# A minibinder against a deazaflavin-dependent oxidoreductase

The target is a nitroreductase family deazaflavin-dependent oxidoreductase from the Terrabacteria group: MPDISDAARRALSSDKTIDITTTGKQTGQPRKTEIWFMYIEGRVFITGTPGQRDWYANLVSNPDFTFHLKESAKIDLTARATPVTEPEERRRVMSAPETEWYRGQATMDQLITGSPMIEVHFD

The starting design is a 66-residue minibinder: GEDDYDFDPDVYFDFMFIYMAFARSLARRAAASGGPISERDRAQLERMRRMYLRHRRMYLRYLRQQ

Backbone model:
Amino acid sequence: MPDISDAARRALSSDKTIDITTTGKQTGQPRKTEIWFMYIEGRVFITGTPGQRDWYANLVSNPDFTFHLKESAKIDLTARATPVTEPEERRRVMSAPETEWYRGQATMDQLITGSPMIEVHFD
Amino acid sequence: GEDDYDFDPDVYFDFMFIYMAFARSLARRAAASGGPISERDRAQLERMRRMYLRHRRMYLRYLRQQ
């Protein structure tokens, strides 16, 4: 994260809720979604319970997006999504303390197989 | 505002589950300890409650349009 401010770095470590603006897969238009992110050992992830998600399809189609901090700081970050597809890495994310509530909603096998998951990288 | 967001019903369900899990965990800890919940946890609960209610309103609006 070499190009982000100290305020943004602190917000990533403490905030839970953001907005994201993605490019619509079908329309090409900006799409803004309120969402929860996970900060796990300095890495940033966005995920959900198993199932299809428009925000995930948009990010697979165009991985460039805006990550909007809005809790402890109001800062827009240029971001790029990397789908997390390797089962071992998906298991590591879904085993972390930060993702505990997902394990109350689905089995680990369902989360590894069916959850949308991206890692967020900042410019 | 609410009008700036694209509605996704599956995101609504994720927020509902996150809010309910956090609220249940906080209530359980408060009952066991007898002490007050922290200001940080109270603030987070309120933020999540507002998000849940916002998405619930958007979902109900979506249903009326079907």

The site centres on target strands that carry Thr17, Asp19 and the stretch from Pro30 to Trp36. Around them lie loop residues such as Thr49, Arg53 and Lys70, and a helical patch formed by Glu100, Trp101 and Tyr102. The binder meets this surface with an N-terminal loop and two helices.

All structures and binding changes described here are the predictions of a computational model, not experimental observations. Each candidate is made from the best design so far, called the incumbent, and is compared with it.

## Helix 2 and the target's Glu34

The first candidate carries H55D, and its predicted complex with the target is looser than that of the starting design. The binder's His55, in helix 2, rests against the target's Glu34. With aspartate there, the model cannot place the binder reliably, so no new contacts can be described. A reasonable inference is that a carboxylate beside Glu34 brings repulsion where the histidine ring was well accommodated. His55 stays.

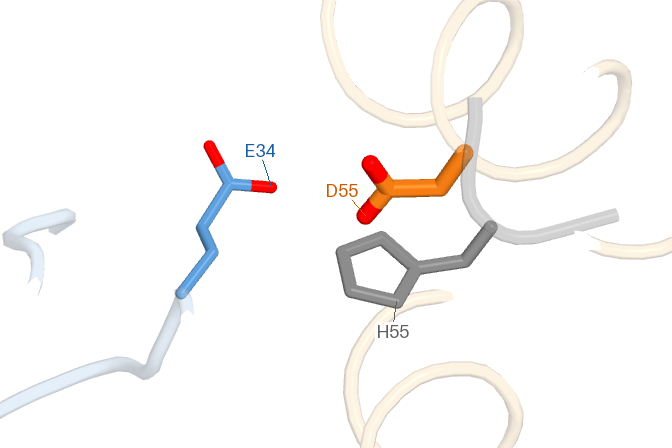
H55D beside the target's Glu34, with the old side chain in gray, the new one in orange and target residues in blue. Each close-up shows one of several predicted models, with close polar atoms joined by dashes; the discussion ignores those that don't recur across predictions.

## The N-terminal loop and the helical face

In a word, the prediction for D6P is worse. Asp6, in the binder's loop, lies against the target's Arg31 and forms a salt bridge with it, while its backbone hydrogen-bonds to the backbone of target Lys32. The candidate has no dependable bound structure. Proline removes the charge, lacks an amide hydrogen and restricts the backbone, any of which could disturb this pairing with the strand.

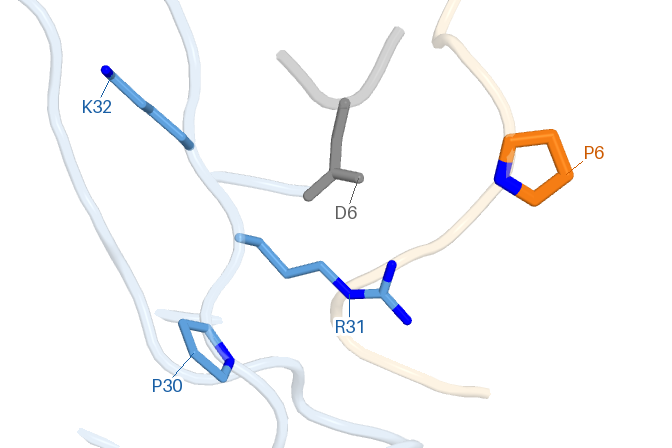
D6P, with the candidate laid onto the earlier design's pose, near target Pro30, Arg31 and Lys32.

According to the model, D6P together with D14E probably impairs recognition of the target. The binder's Asp14, in helix 1, hydrogen-bonds to the side chain and backbone of target Thr49 and pairs with the charge of target Arg53. Glutamate keeps the charge but adds a methylene, which might misalign this network. However, the candidate's placement is uncertain and D6P is unfavorable alone, so the effect of D14E remains unknown.

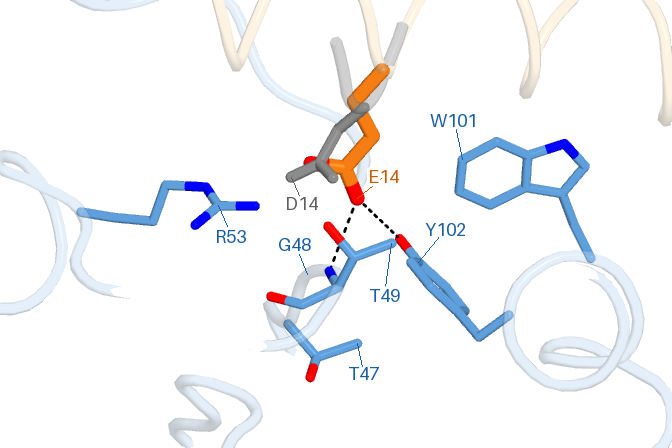
D14E among target residues including Gly48, Thr49 and Arg53.

For F17I with R47Y, the computed result is weaker binding. In the incumbent, Phe17 of helix 1 lies against the target's Trp101 and Gln105, and Arg47 of helix 2 forms a salt bridge with the target's Glu71. Isoleucine gives up the aromatic ring, and tyrosine cannot supply the positive charge. With both changed and no trustworthy geometry for the complex, the loss cannot be assigned to either substitution.

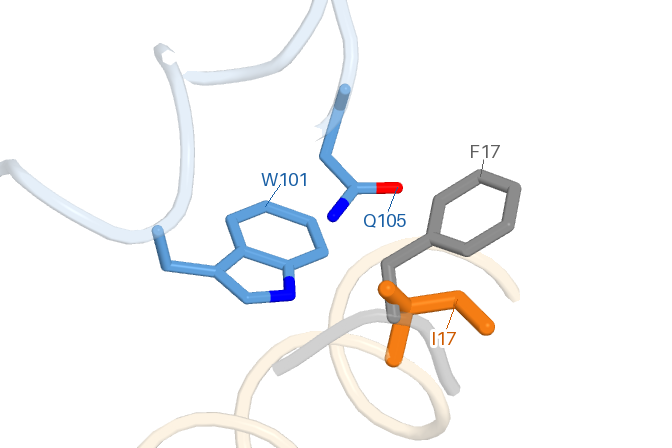
F17I beside target Trp101 and Gln105.

Following D6G and F15E, the binder is expected to hold the target less tightly. Glycine removes the side chain that pairs with target Arg31 and makes the loop more flexible. The binder's Phe15 sits against target Glu34 and Ile35, so glutamate would replace a nonpolar contact with a charge beside another acid. Both are plausible liabilities, but the model settles on no clear arrangement and their effects are not separated.

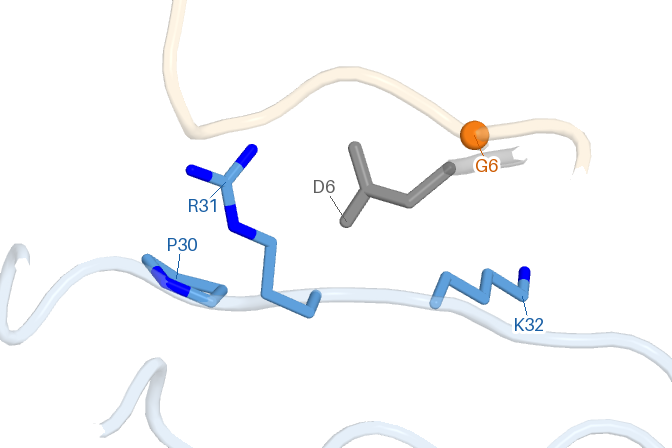
D6G alongside target Pro30, Arg31 and Lys32.

The modelled complex bearing F17N is likely no tighter or looser than the incumbent's. The binder's Asn17 still touches target Trp101 but loses the contact that phenylalanine makes with Gln105. Since a small polar residue serves about as well, the ring appears to contribute little in this background. A tie does not displace the incumbent, so Phe17 remains.

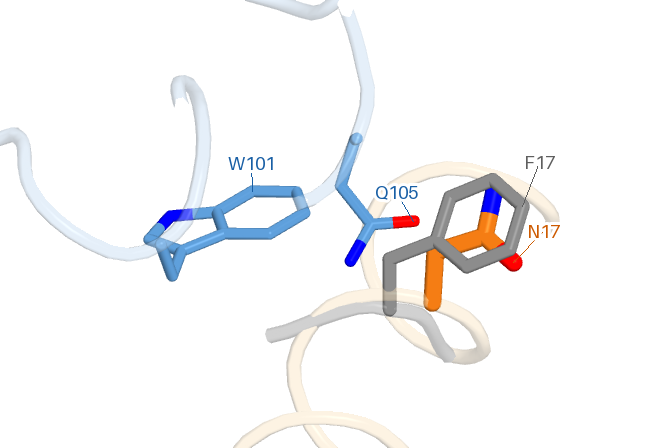
F17N with the target's Trp101 and Gln105.

The predicted verdict on Y5K is worse. Tyr5, in the binder's loop, hydrogen-bonds to target Asp19 and Lys70 while nestling against Asp19, Lys32, Thr33 and Glu34. The lysine candidate yields no well-defined complex. Although the nearby acids might seem to welcome a positive charge, the target has lysines here too, and a flexible chain probably cannot replace a flat ring tipped with a hydroxyl.

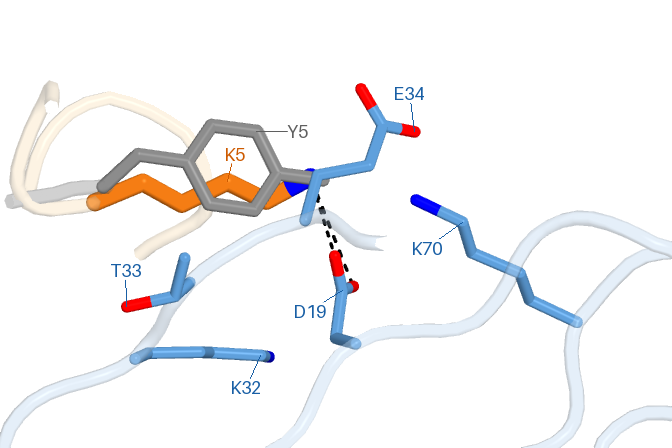
Y5K surrounded by target Asp19, Lys32, Thr33, Glu34 and Lys70.

## Along helix 1

Per the model, S25Q probably leaves recognition of the target intact. The binder's Ser25 has no lasting contact with the target, whereas the longer glutamine reaches target Glu100 and hydrogen-bonds to it. The bond brings no clear advantage, perhaps because polar groups must give up bonds to water in order to pair with each other. The substitution is not retained.

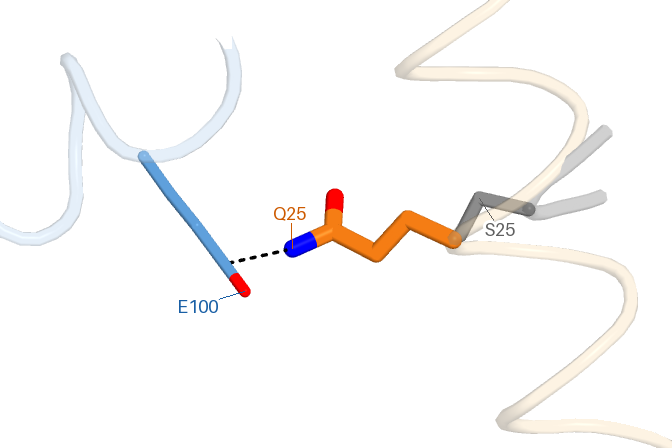
S25Q next to target Glu100.

Computed binding is essentially unaltered by V11I with F17T. The binder's Val11 rests on target Thr33, while Ile11 only grazes Thr33, Glu34 and Trp55. Threonine at binder position 17 keeps the contact with target Gln105 and loses Trp101, the reverse of asparagine. This agrees with position 17 being tolerant here, although opposing effects of the paired substitutions cannot be excluded. The starting design is still the incumbent.

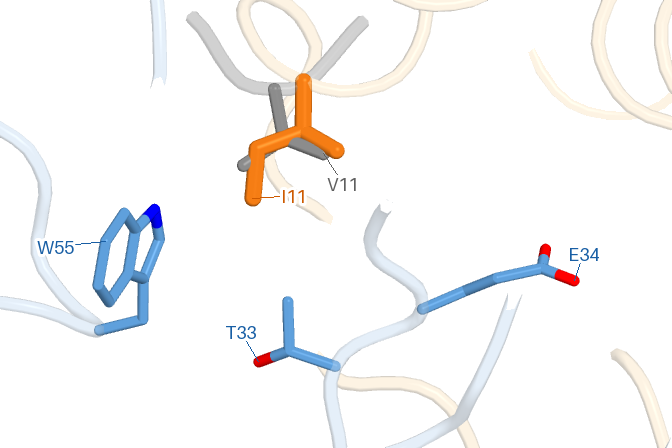
V11I near target Thr33, Glu34 and Trp55.

## Helix 2 against the target's strands

After R54H, the binder is predicted to bind less tightly. Its Arg54 forms a salt bridge with target Glu34, though it also sits near the positive charge of target Lys70. With histidine, the binding mode is unresolved. Histidine is shorter and mostly uncharged at neutral pH, so losing the salt bridge presumably costs more than is gained by easing any repulsion.

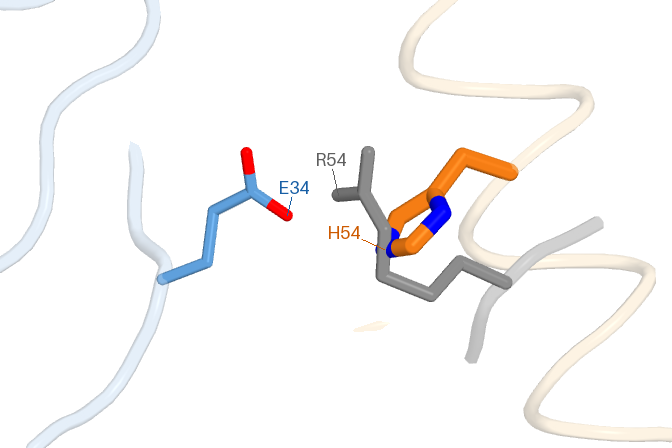
R54H beside target Glu34.

With M51P, the predicted complex is far tighter than the incumbent's. The binder's Met51 contacts target Thr17 and Glu34, whereas Pro51 contacts only Thr17. These contacts do not explain so large a gain, and proline usually destabilizes the middle of a helix. It might adjust the shape of helix 2 or relieve crowding near Glu34, but both ideas are conjecture. This candidate becomes the incumbent.

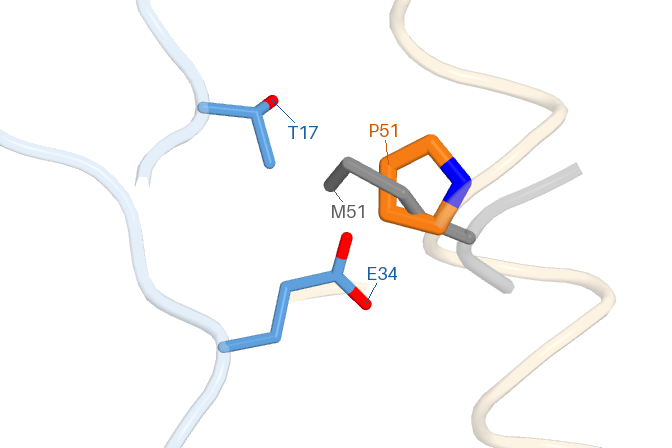
M51P with target Thr17 and Glu34.

## Around the target's Glu100 and Trp101

Summed up in a word, the prediction for S25F is better. Where the binder's serine makes no persistent contact, Phe25 lies against target Glu100 and Trp101. Elsewhere, binder Phe17 gains contacts with target Thr49 and Tyr102, and binder Ala21 meets target Gln105. In exchange, binder Asp6 loses its packing against Arg31 and its backbone bond to Lys32, and binder Phe15 leaves target Trp36.

Covering part of a tryptophan with an aromatic ring buries nonpolar surface, which may be why phenylalanine helps where glutamine, in the earlier background, does not. S25F is carried forward with M51P.

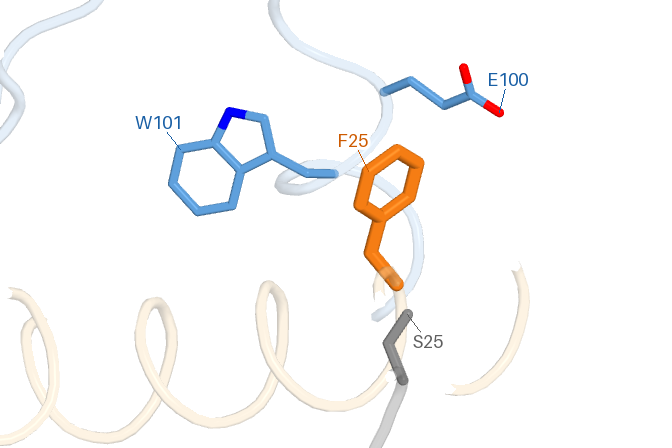
S25F beside target Glu100 and Trp101.

The model suggests that F25E with Q44P impairs recognition. The binder's Glu25 loses the ring's contacts with target Glu100 and Trp101, and may be repelled by the former. Pro44, in helix 2, loses the contact that Gln44 makes with target Lys16. Binder Asp6 recovers its lost contacts and Phe15 trades target Thr17 for Trp36, but Phe17 parts from target Thr49 and Tyr102. Either substitution could account for the decline, and neither is kept.

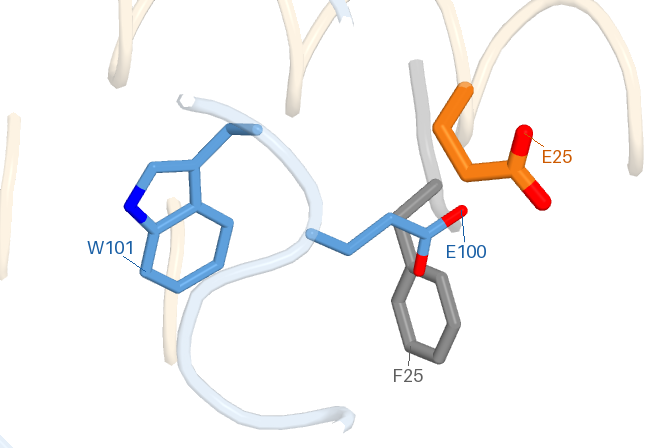
F25E near target Glu100 and Trp101.

Weaker binding is computed for D10Q with F25N. At binder position 10, glutamine lies against target Arg53 as aspartate does, though without the complementary charge. Asn25 merely brushes target Glu100 and no longer reaches Trp101. The contacts that binder Phe17 and Ala21 gained with S25F disappear, while Asp6 regains its hold on the strand and Met48 meets target Trp36. The pattern is consistent with an undoing of the S25F gain, although D10Q may contribute. The incumbent keeps Asp10 and Phe25.

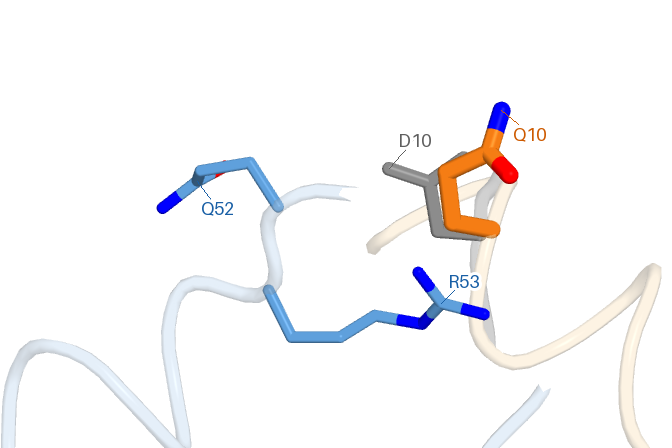
D10Q beside target Gln52 and Arg53.

## The loop beside the target's Asp54 and Trp55

Following D8E and M16K, the binder is expected to bind more tightly. In the incumbent, loop residue Asp8 sits near the like charge of target Asp54 and lacks the hydrogen bond to that residue's backbone seen in the starting design. Glu8 remains near the charge, but rests against Asp54 and hydrogen-bonds to the backbones of Asp54 and Trp55. Nearby, binder Asp6 regains its packing with target Arg31 and its backbone pairing with Lys32, along with further hydrogen bonding to that backbone.

Binder position 16 makes no sustained target contact as either methionine or lysine. Glutamate's longer reach is therefore the more visible explanation, but M16K could act indirectly through charge or helix stability, and neither is tested alone. Both enter the incumbent.

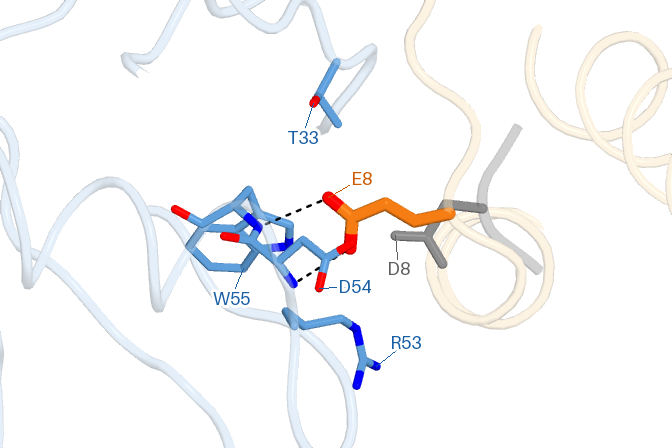
D8E among target Thr33, Arg53, Asp54 and Trp55.

## The target's aromatic cluster

The complex bearing D6E and I18W is predicted to be looser than the incumbent's. The binder's Glu6 preserves the interactions with target Arg31 and the backbone pairing with Lys32, but loses aspartate's additional bonding to that backbone. Binder Ile18 fits against target Trp36, Trp101 and Tyr102, and Trp18 touches these and Ile35 as well. Meanwhile, in helix 2, Met48 loses contact with target Lys16 and Arg54 no longer lies snugly against target Glu34.

The bulky indole may shift the binder enough to loosen helix 2, although D6E could equally be responsible. A side chain that touches more of the target does not guarantee a better interface, and the incumbent stands.

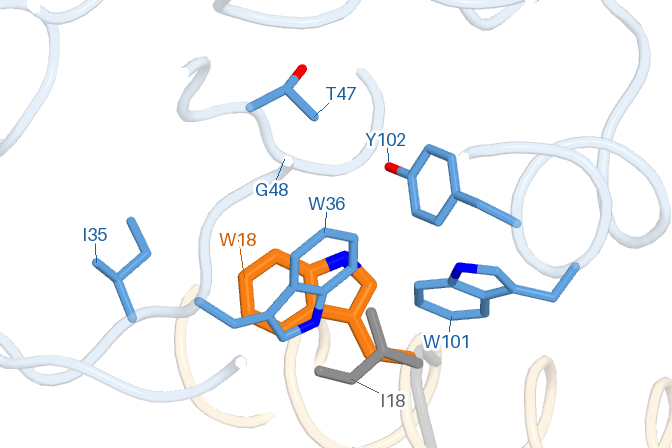
I18W among target residues including Ile35, Trp36, Trp101 and Tyr102.

## What the target wants from a binder

The best design of the series carries D8E, M16K, S25F and M51P. It is predicted to bind far better than the starting design, and its interface is modelled with confidence.

Its sequence is: GEDDYDFEPDVYFDFKFIYMAFARFLARRAAASGGPISERDRAQLERMRRPYLRHRRMYLRYLRQQ

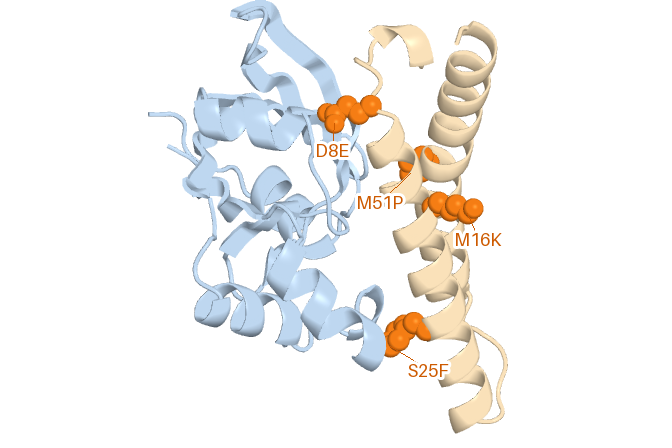
The whole final complex, with the target in pale blue, the binder in pale orange and the side chains that differ from the start as orange spheres.

In the binder's loop, the predictions favor a hydrogen-bonding aromatic residue, Tyr5, against the target's strands, and a short acid, Asp6, beside target Arg31 and Lys32. They also favor Glu8, which reaches the backbone of target Asp54 and Trp55, at least when accompanied by lysine at binder position 16.

In helix 1, the favored design uses Asp14 to engage target Thr49 and Arg53, and the nonpolar Phe15, Ile18, Phe22 and Phe25 to cover the surface from the strands to target Trp101. The support for an aromatic ring at position 25 is direct, whereas the others rest on contacts or paired substitutions. Position 17 tolerates smaller polar residues in the starting background.

In helix 2, the predictions strongly favor proline over methionine at position 51, with Arg54 and His55 facing the target's Glu34. They argue against placing an acid near Glu34, giving up the arginine that pairs with it, or putting lysine at position 5 or proline at position 6. With less certainty, since these changes come in pairs, they also disfavor replacing Phe25 with a polar residue or enlarging Ile18 to tryptophan.